# A nanobody against a Wellingtonvirus ParB/Sulfiredoxin domain-containing protein

Our target is a ParB/Sulfiredoxin domain-containing protein from Wellingtonvirus, possibly just one domain of it: MSQSELAAYAESYRSDNNDGSEFFFPAHEGHWEERVLHPSDFSDLWSTSAEAREYLEAEIRMRVKDELPHADFVDMLRHGVKCAVIATCINGRYRLWDGHHRVATAIIRNEPITAVVGYRCLSQVI

Our binder is a nanobody of 125 residues, which starts as: QVQLVESGGGSVQAGGSLRLSCAASGRTDDTAVLAWFRQAPGKERENVAVIYVDFPVTYYAESVKGRFTISRDNAKNTVYLQMNSLKPEDTAVYYCAAYDLSTLKSFKPENVAYWGQGTQVTVSS

The site is mostly helical. On the target, one stretch runs from Arg53 to Val64, a loop spans Glu67 to His70, and another helical stretch runs from Ala71 to His79. The nanobody reaches it with all three of its binding loops, CDR1, CDR2 and CDR3. Numbering is sequential along each chain and follows no antibody scheme.

Every structure and outcome here comes from computation, not from an assay. Each trial makes one edit to the baseline, the best design so far, and is judged against it.

## CDR3 and CDR2 along the target's helices

Let's begin in CDR3. Trial 1 is p.Leu101His, at a leucine that packs against the target's Ala71 and Val74. The edit is predicted to impair binding. The variant has no reliable pose, so we cannot read off new contacts, but a polar ring is probably a poor partner for two small hydrophobic side chains.

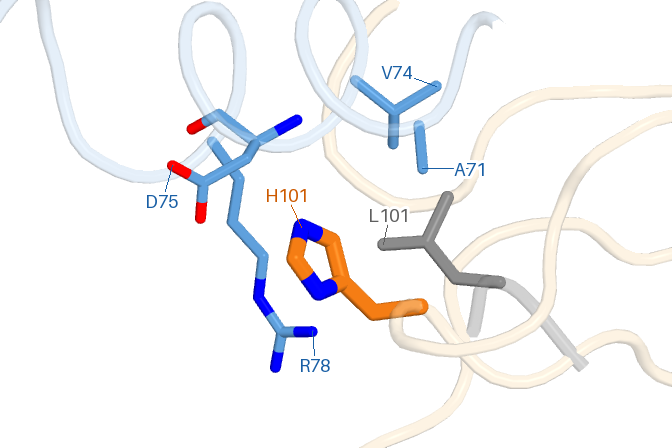
Here is p.Leu101His near the target's Ala71, Val74, Asp75 and Arg78, with the old side chain gray, the new one orange and target residues blue. Throughout, dashed lines are the polar contacts of just the one model drawn; the description keeps to bonds found in a majority of the models.

Three residues along, the binder's Leu104 rests on the target's His70, and trial 2 is p.Leu104Arg. Predicted binding gets worse, and the placement of the nanobody is again uncertain. A long, charged side chain may not reproduce the nonpolar contact that leucine makes with the histidine ring.

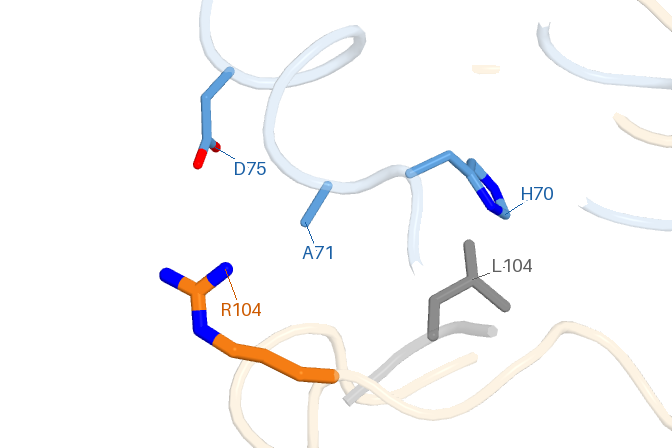
The p.Leu104Arg variant is laid onto the earlier design's pose, beside the target's His70, Ala71 and Asp75.

Trial 3 takes us to CDR2 with p.Thr58Ser, where the threonine only grazes the target's Arg61. Predicted binding is essentially unchanged. Ser58 makes a backbone hydrogen bond to Arg61, which needs no particular side chain, so the missing methyl group seems to matter little. The baseline keeps its threonine.

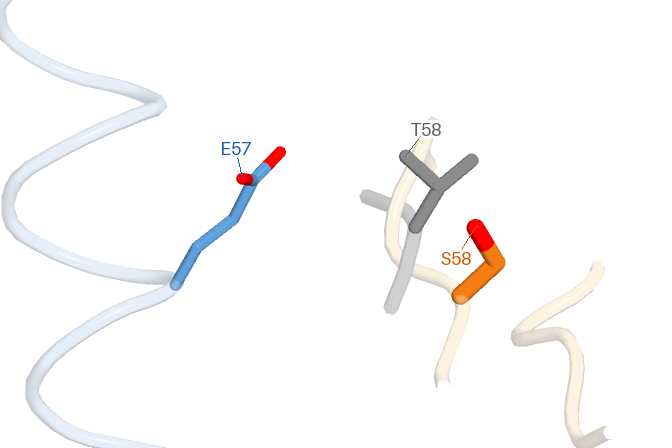
This view shows p.Thr58Ser with the target's Glu57.

In trial 4 we return to the leucine on the target's Ala71 and Val74, with p.Leu101Arg. This is predicted to impair binding severely, and no dependable pose emerges. The target's Asp75 is nearby and might seem an inviting partner, but placing a charge against a hydrophobic patch likely costs more than any pairing could repay.

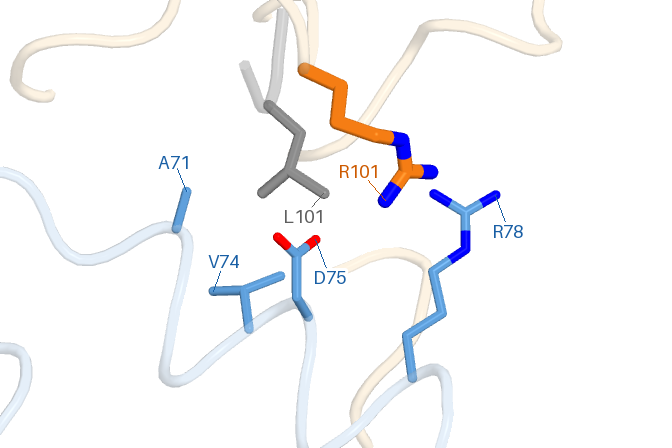
Position 101 is shown for p.Leu101Arg, among the target's Ala71, Val74, Asp75 and Arg78.

Now consider the binder's Asp54, which both packs against the target's Arg78 and forms a salt bridge with it. Trial 5, p.Asp54Tyr, is predicted to impair binding. We have no trustworthy structure to inspect, but tyrosine carries no negative charge, and losing the salt bridge is the natural suspect.

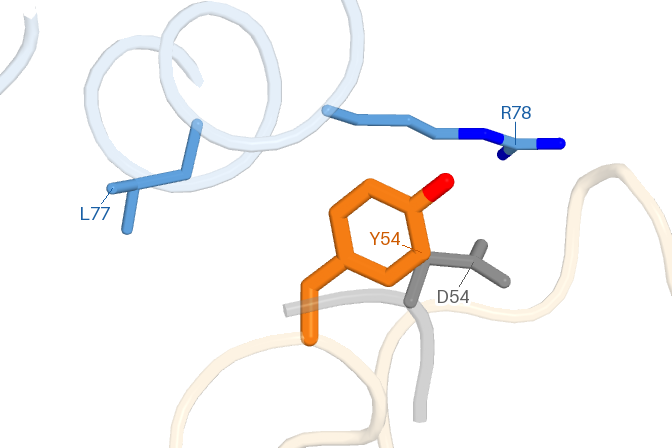
The edit p.Asp54Tyr appears next to the target's Leu77 and Arg78.

Trial 6 is p.Leu101Trp, again replacing the leucine that covers the target's Ala71 and Val74. The prediction is a large loss of binding, with no settled pose. Tryptophan is hydrophobic, so that property alone is evidently not enough. Taking histidine, arginine and tryptophan together, we can infer that this spot prefers a nonpolar side chain of modest size.

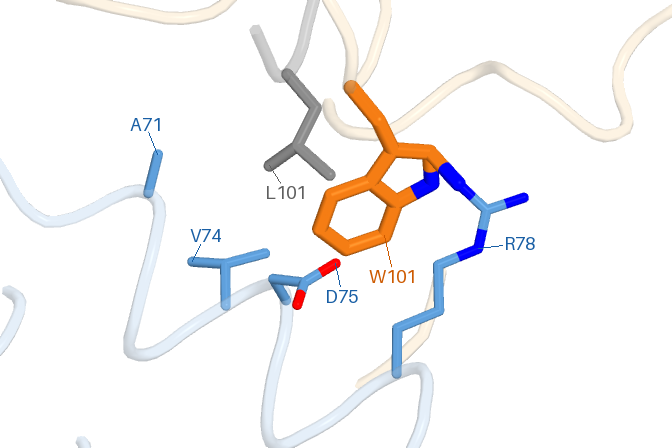
Here p.Leu101Trp is drawn with the target's Ala71, Val74, Asp75 and Arg78.

For trial 7, p.Leu104Pro replaces the leucine lying on the target's His70. This edit is predicted to impair binding, and it leaves the pose in doubt. Proline has a shorter reach and constrains the backbone. Like arginine, it may fail to preserve leucine's contact or the local shape of CDR3.

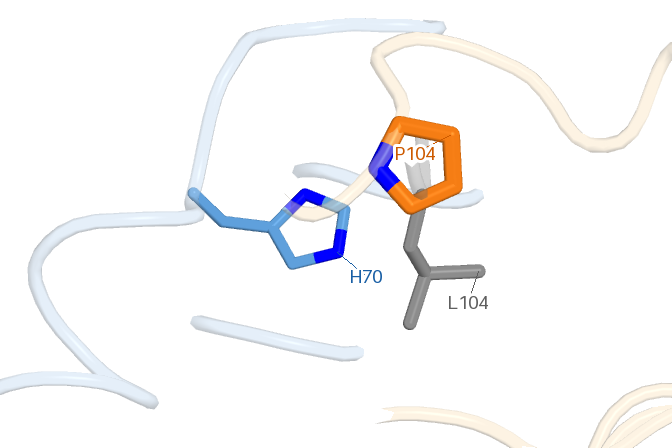
This close-up shows p.Leu104Pro and the target's His70.

The binder's Tyr52 does two jobs: it hydrogen-bonds to the target's His70, and it packs on His70 and Val74. Trial 8 makes p.Tyr52Arg. Binding is predicted to suffer, and the nanobody cannot be placed with confidence. Arginine can donate hydrogen bonds, but it probably makes a poor substitute for a phenol ring on this partly hydrophobic surface.

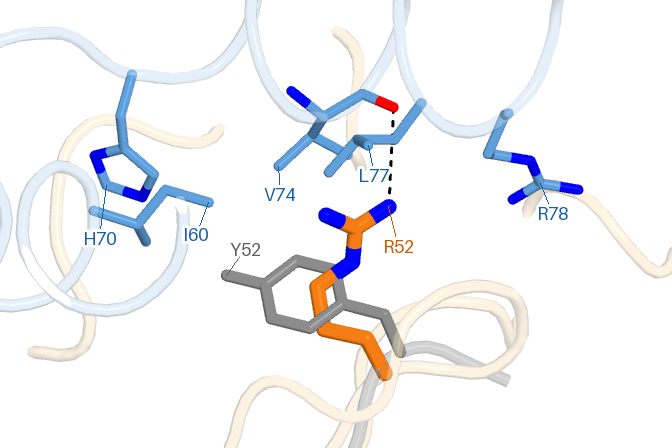
The target's Ile60, His70, Val74, Leu77 and Arg78 surround p.Tyr52Arg.

Trial 9, p.Phe55Arg, changes a binder ring that sits against the target's Val74 and Leu77. It is predicted to impair binding greatly, and no reliable pose is found. The likely cost is twofold: hydrophobic packing is lost, and a positive charge arrives close to several target arginines.

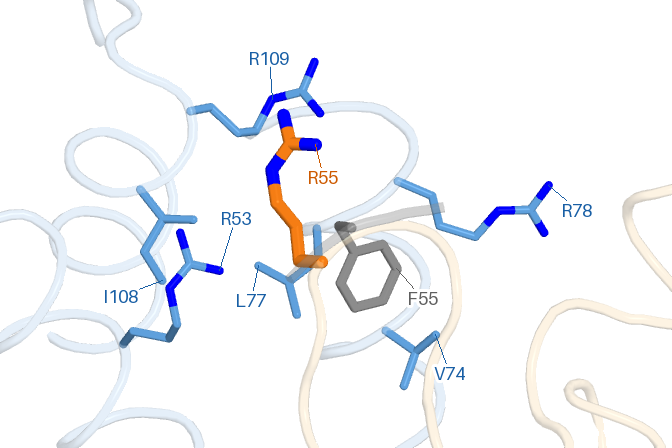
Here is p.Phe55Arg with the target's Arg53, Val74, Leu77, Arg78, Ile108 and Arg109.

## The Glu67–His70 loop and Arg78

Our baseline is still the starting design, in which the binder's Lys105 packs on Pro69 in the target's loop. Trial 10 is p.Lys105Arg. The edit is predicted to improve binding and joins the baseline. Arg105 keeps the Pro69 contact and also packs on Glu67 and Leu68. Its broad, flat guanidinium group plausibly covers more of the loop while keeping a positive charge near the glutamate, although what we see is packing rather than a salt bridge.

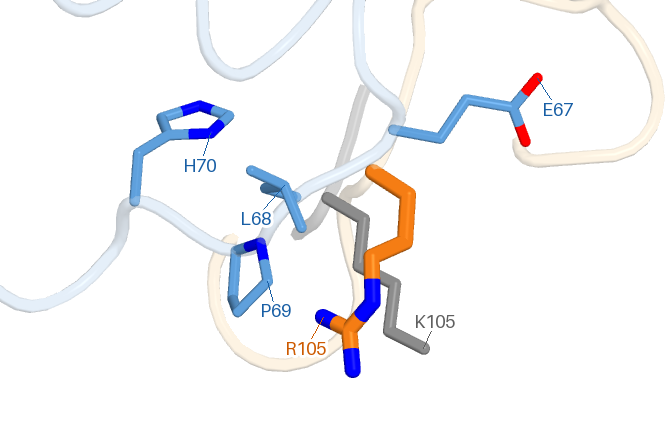
The edit p.Lys105Arg is shown along the target's Glu67, Leu68, Pro69 and His70.

With Arg105 in place, trial 11 tests p.Asp54Leu at the aspartate that pairs with the target's Arg78. Predicted binding falls sharply, and there is no credible pose to examine. Leucine is branched much like aspartate but uncharged, which suggests that a similar shape cannot stand in for the salt bridge.

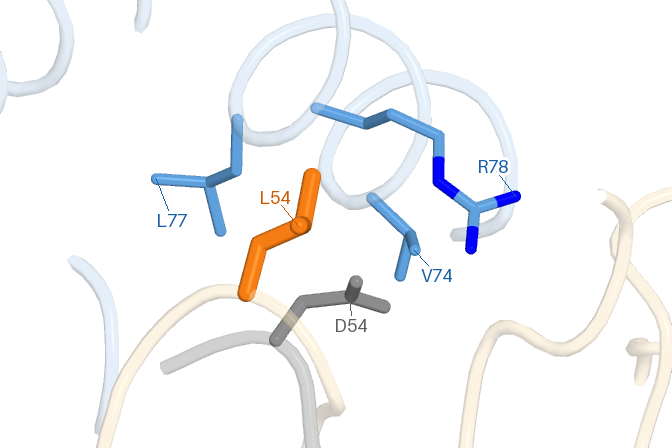
This view places p.Asp54Leu beside the target's Val74, Leu77 and Arg78.

Trial 12, p.Asp54Trp, replaces the same partner of the target's Arg78 and is predicted to impair binding. Trp54 packs on Val74 and Arg78, but the salt bridge is gone. Elsewhere, the binder's Phe55 trades Val74 for Arg53, Pro56 loses Arg53, and Arg105 loses Glu67. All three replacements at position 54 remove the charge and all fare worse. The two aromatic ones cost less than leucine, perhaps because a ring can lie against arginine.

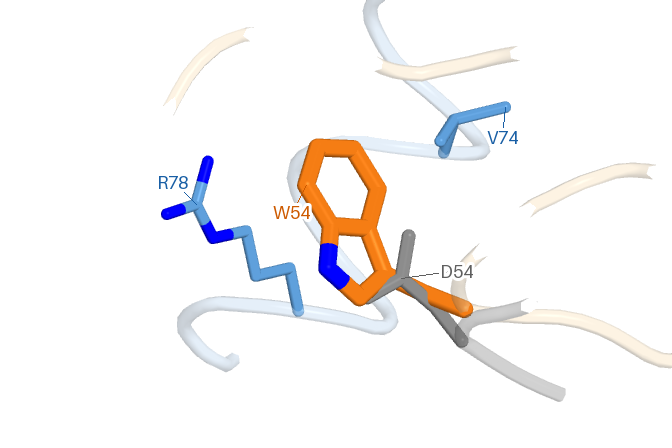
Here p.Asp54Trp is drawn with the target's Val74 and Arg78.

## CDR1

In the current baseline, the binder's Asp29 contacts the target's Arg78 through a backbone hydrogen bond. Trial 13 is p.Asp29Thr, and the prediction is weaker binding. Thr29 keeps that bond and the binder's Thr31 adds another to Arg78, while Pro56 loses Arg53 and Arg105 loses Glu67. The local contacts do not explain the result. Negative charge near Arg78 may help, since Asp29 forms a salt bridge with it in the starting model.

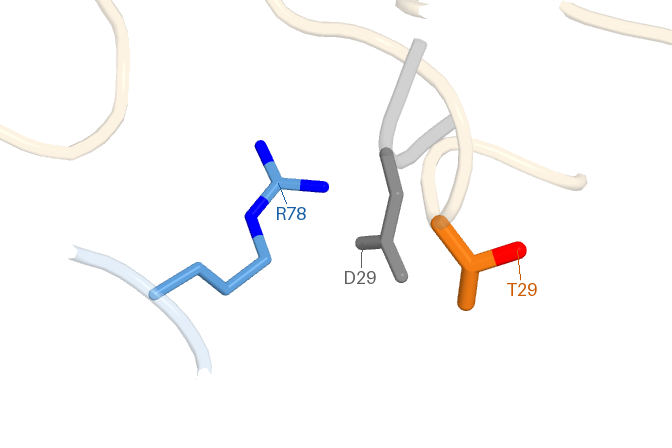
The edit p.Asp29Thr appears with the target's Arg78.

Trial 14 makes p.Leu34Met, at a binder residue with no consistent contact with the target. This is predicted to improve binding, so Met34 is carried forward with Arg105. The methionine has no lasting contact either, but other binder residues shift. Thr28 gains a backbone hydrogen bond to the target's Arg78, Val33 packs on Val74 and Tyr59 on Val64, while Phe55 loses Val74. The effect is presumably indirect, perhaps through the way the loops are supported.

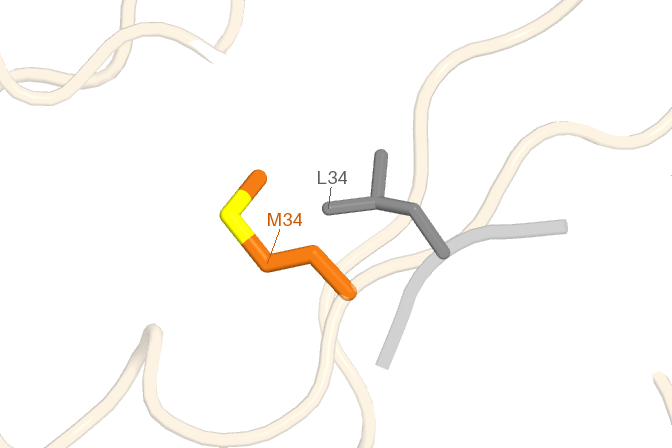
This close-up shows p.Leu34Met, with no target residue near enough to be drawn.

Next is p.Thr31Ile, trial 15, where the binder's threonine just brushes the target's Arg78. The edit is predicted to impair binding substantially. Ile31 makes a backbone hydrogen bond to Arg78, but the binder loses Thr28's bond to that residue, Val33's packing on Val74, and a backbone bond between Thr58 and Arg61. A larger side chain without a hydroxyl may reshape CDR1 and disturb its neighbors.

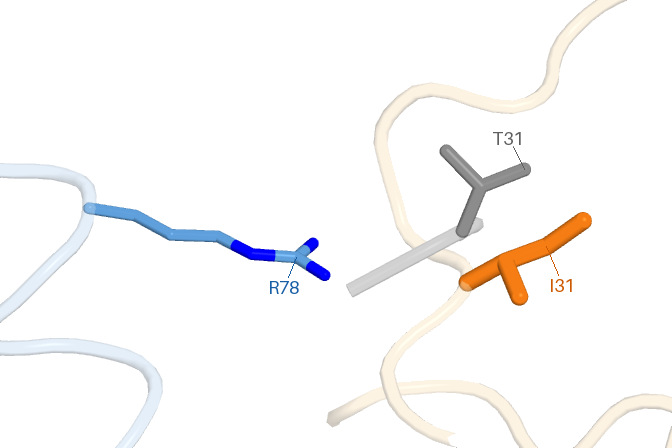
Here is p.Thr31Ile beside the target's Arg78.

## CDR2 between Arg53 and Val74

The binder's Pro56 makes only glancing contact with the target's Arg53, and trial 16 is p.Pro56Asn. Binding is predicted to improve, and Asn56 enters the baseline. It forms backbone hydrogen bonds with the target's Glu57 and Arg61. The binder's Asp54 gains a backbone bond to Arg53, Phe55 regains Val74, and Val57 packs on Arg61. In exchange, Val33 leaves Val74, and both Thr58 and Tyr59 lose Arg61. Replacing proline frees the backbone and restores an amide hydrogen, which may let CDR2 settle more closely against the helix.

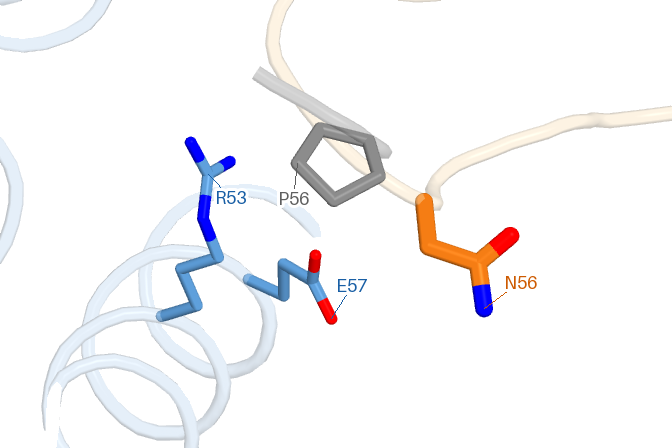
The edit p.Pro56Asn is shown with the target's Arg53 and Glu57.

In this baseline, the binder's Tyr52 packs on the target's Ile60, His70 and Val74 and still hydrogen-bonds to His70. Trial 17, p.Tyr52Phe, removes only its hydroxyl, and is predicted to impair binding. Phe52 packs on Ile60, Val64 and His70, but both the hydrogen bond and the Val74 contact disappear. The binder's Leu104 picks up His70, while Arg105 loses Glu67. Together with the arginine variant, this suggests that the position needs both the ring and its hydroxyl.

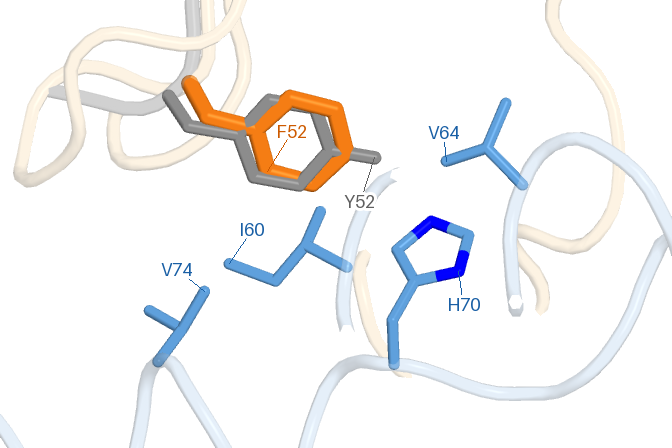
Here p.Tyr52Phe is drawn among the target's Ile60, Val64, His70 and Val74.

## The interface as a whole

The best design overall is the one from trial 16, carrying p.Leu34Met + p.Pro56Asn + p.Lys105Arg: QVQLVESGGGSVQAGGSLRLSCAASGRTDDTAVMAWFRQAPGKERENVAVIYVDFNVTYYAESVKGRFTISRDNAKNTVYLQMNSLKPEDTAVYYCAAYDLSTLRSFKPENVAYWGQGTQVTVSS

It is predicted to bind far better than the starting design, though its modelled interface is only moderately certain.

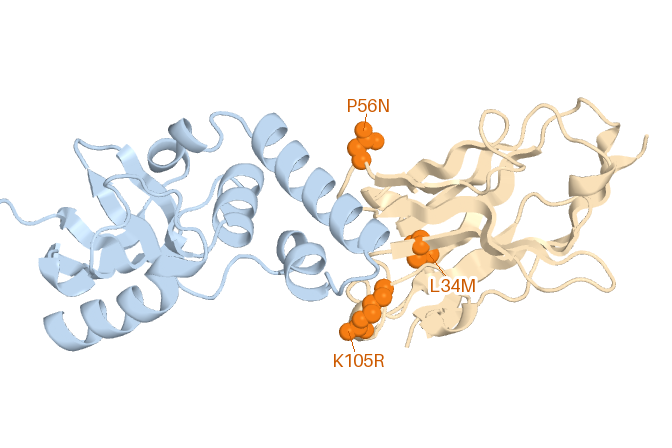
The whole final complex has the target in pale blue, the binder in pale orange and the side chains that differ from the start as orange spheres.

So what does this target want? At the center, the predictions favor well-fitted hydrophobic side chains. The binder's Phe55 lies against the target's Leu56, Glu57, Ile60, Val74 and Leu77, and Leu101 covers Ala71, Val74 and Asp75. Tyr52 supplies both a ring for packing and a hydroxyl for His70. Val57, Tyr59 and Phe107 extend the packing toward the target's Val64, though no trial tests them.

Around that center, the predictions favor an acidic residue at binder position 54 to pair with the target's Arg78, and arginine at 105 to lie along Glu67 and Pro69. They prefer asparagine to proline at 56, where backbone bonds reach Glu57 and Arg61. In CDR1 they favor Asp29, which now contacts the target's His79, along with Thr31 and, away from the interface, Met34.

They argue against arginine at binder positions 52, 55, 101 and 104, against histidine or tryptophan at 101, against proline at 104, and against giving up the charge at 54 or the hydroxyl at 52.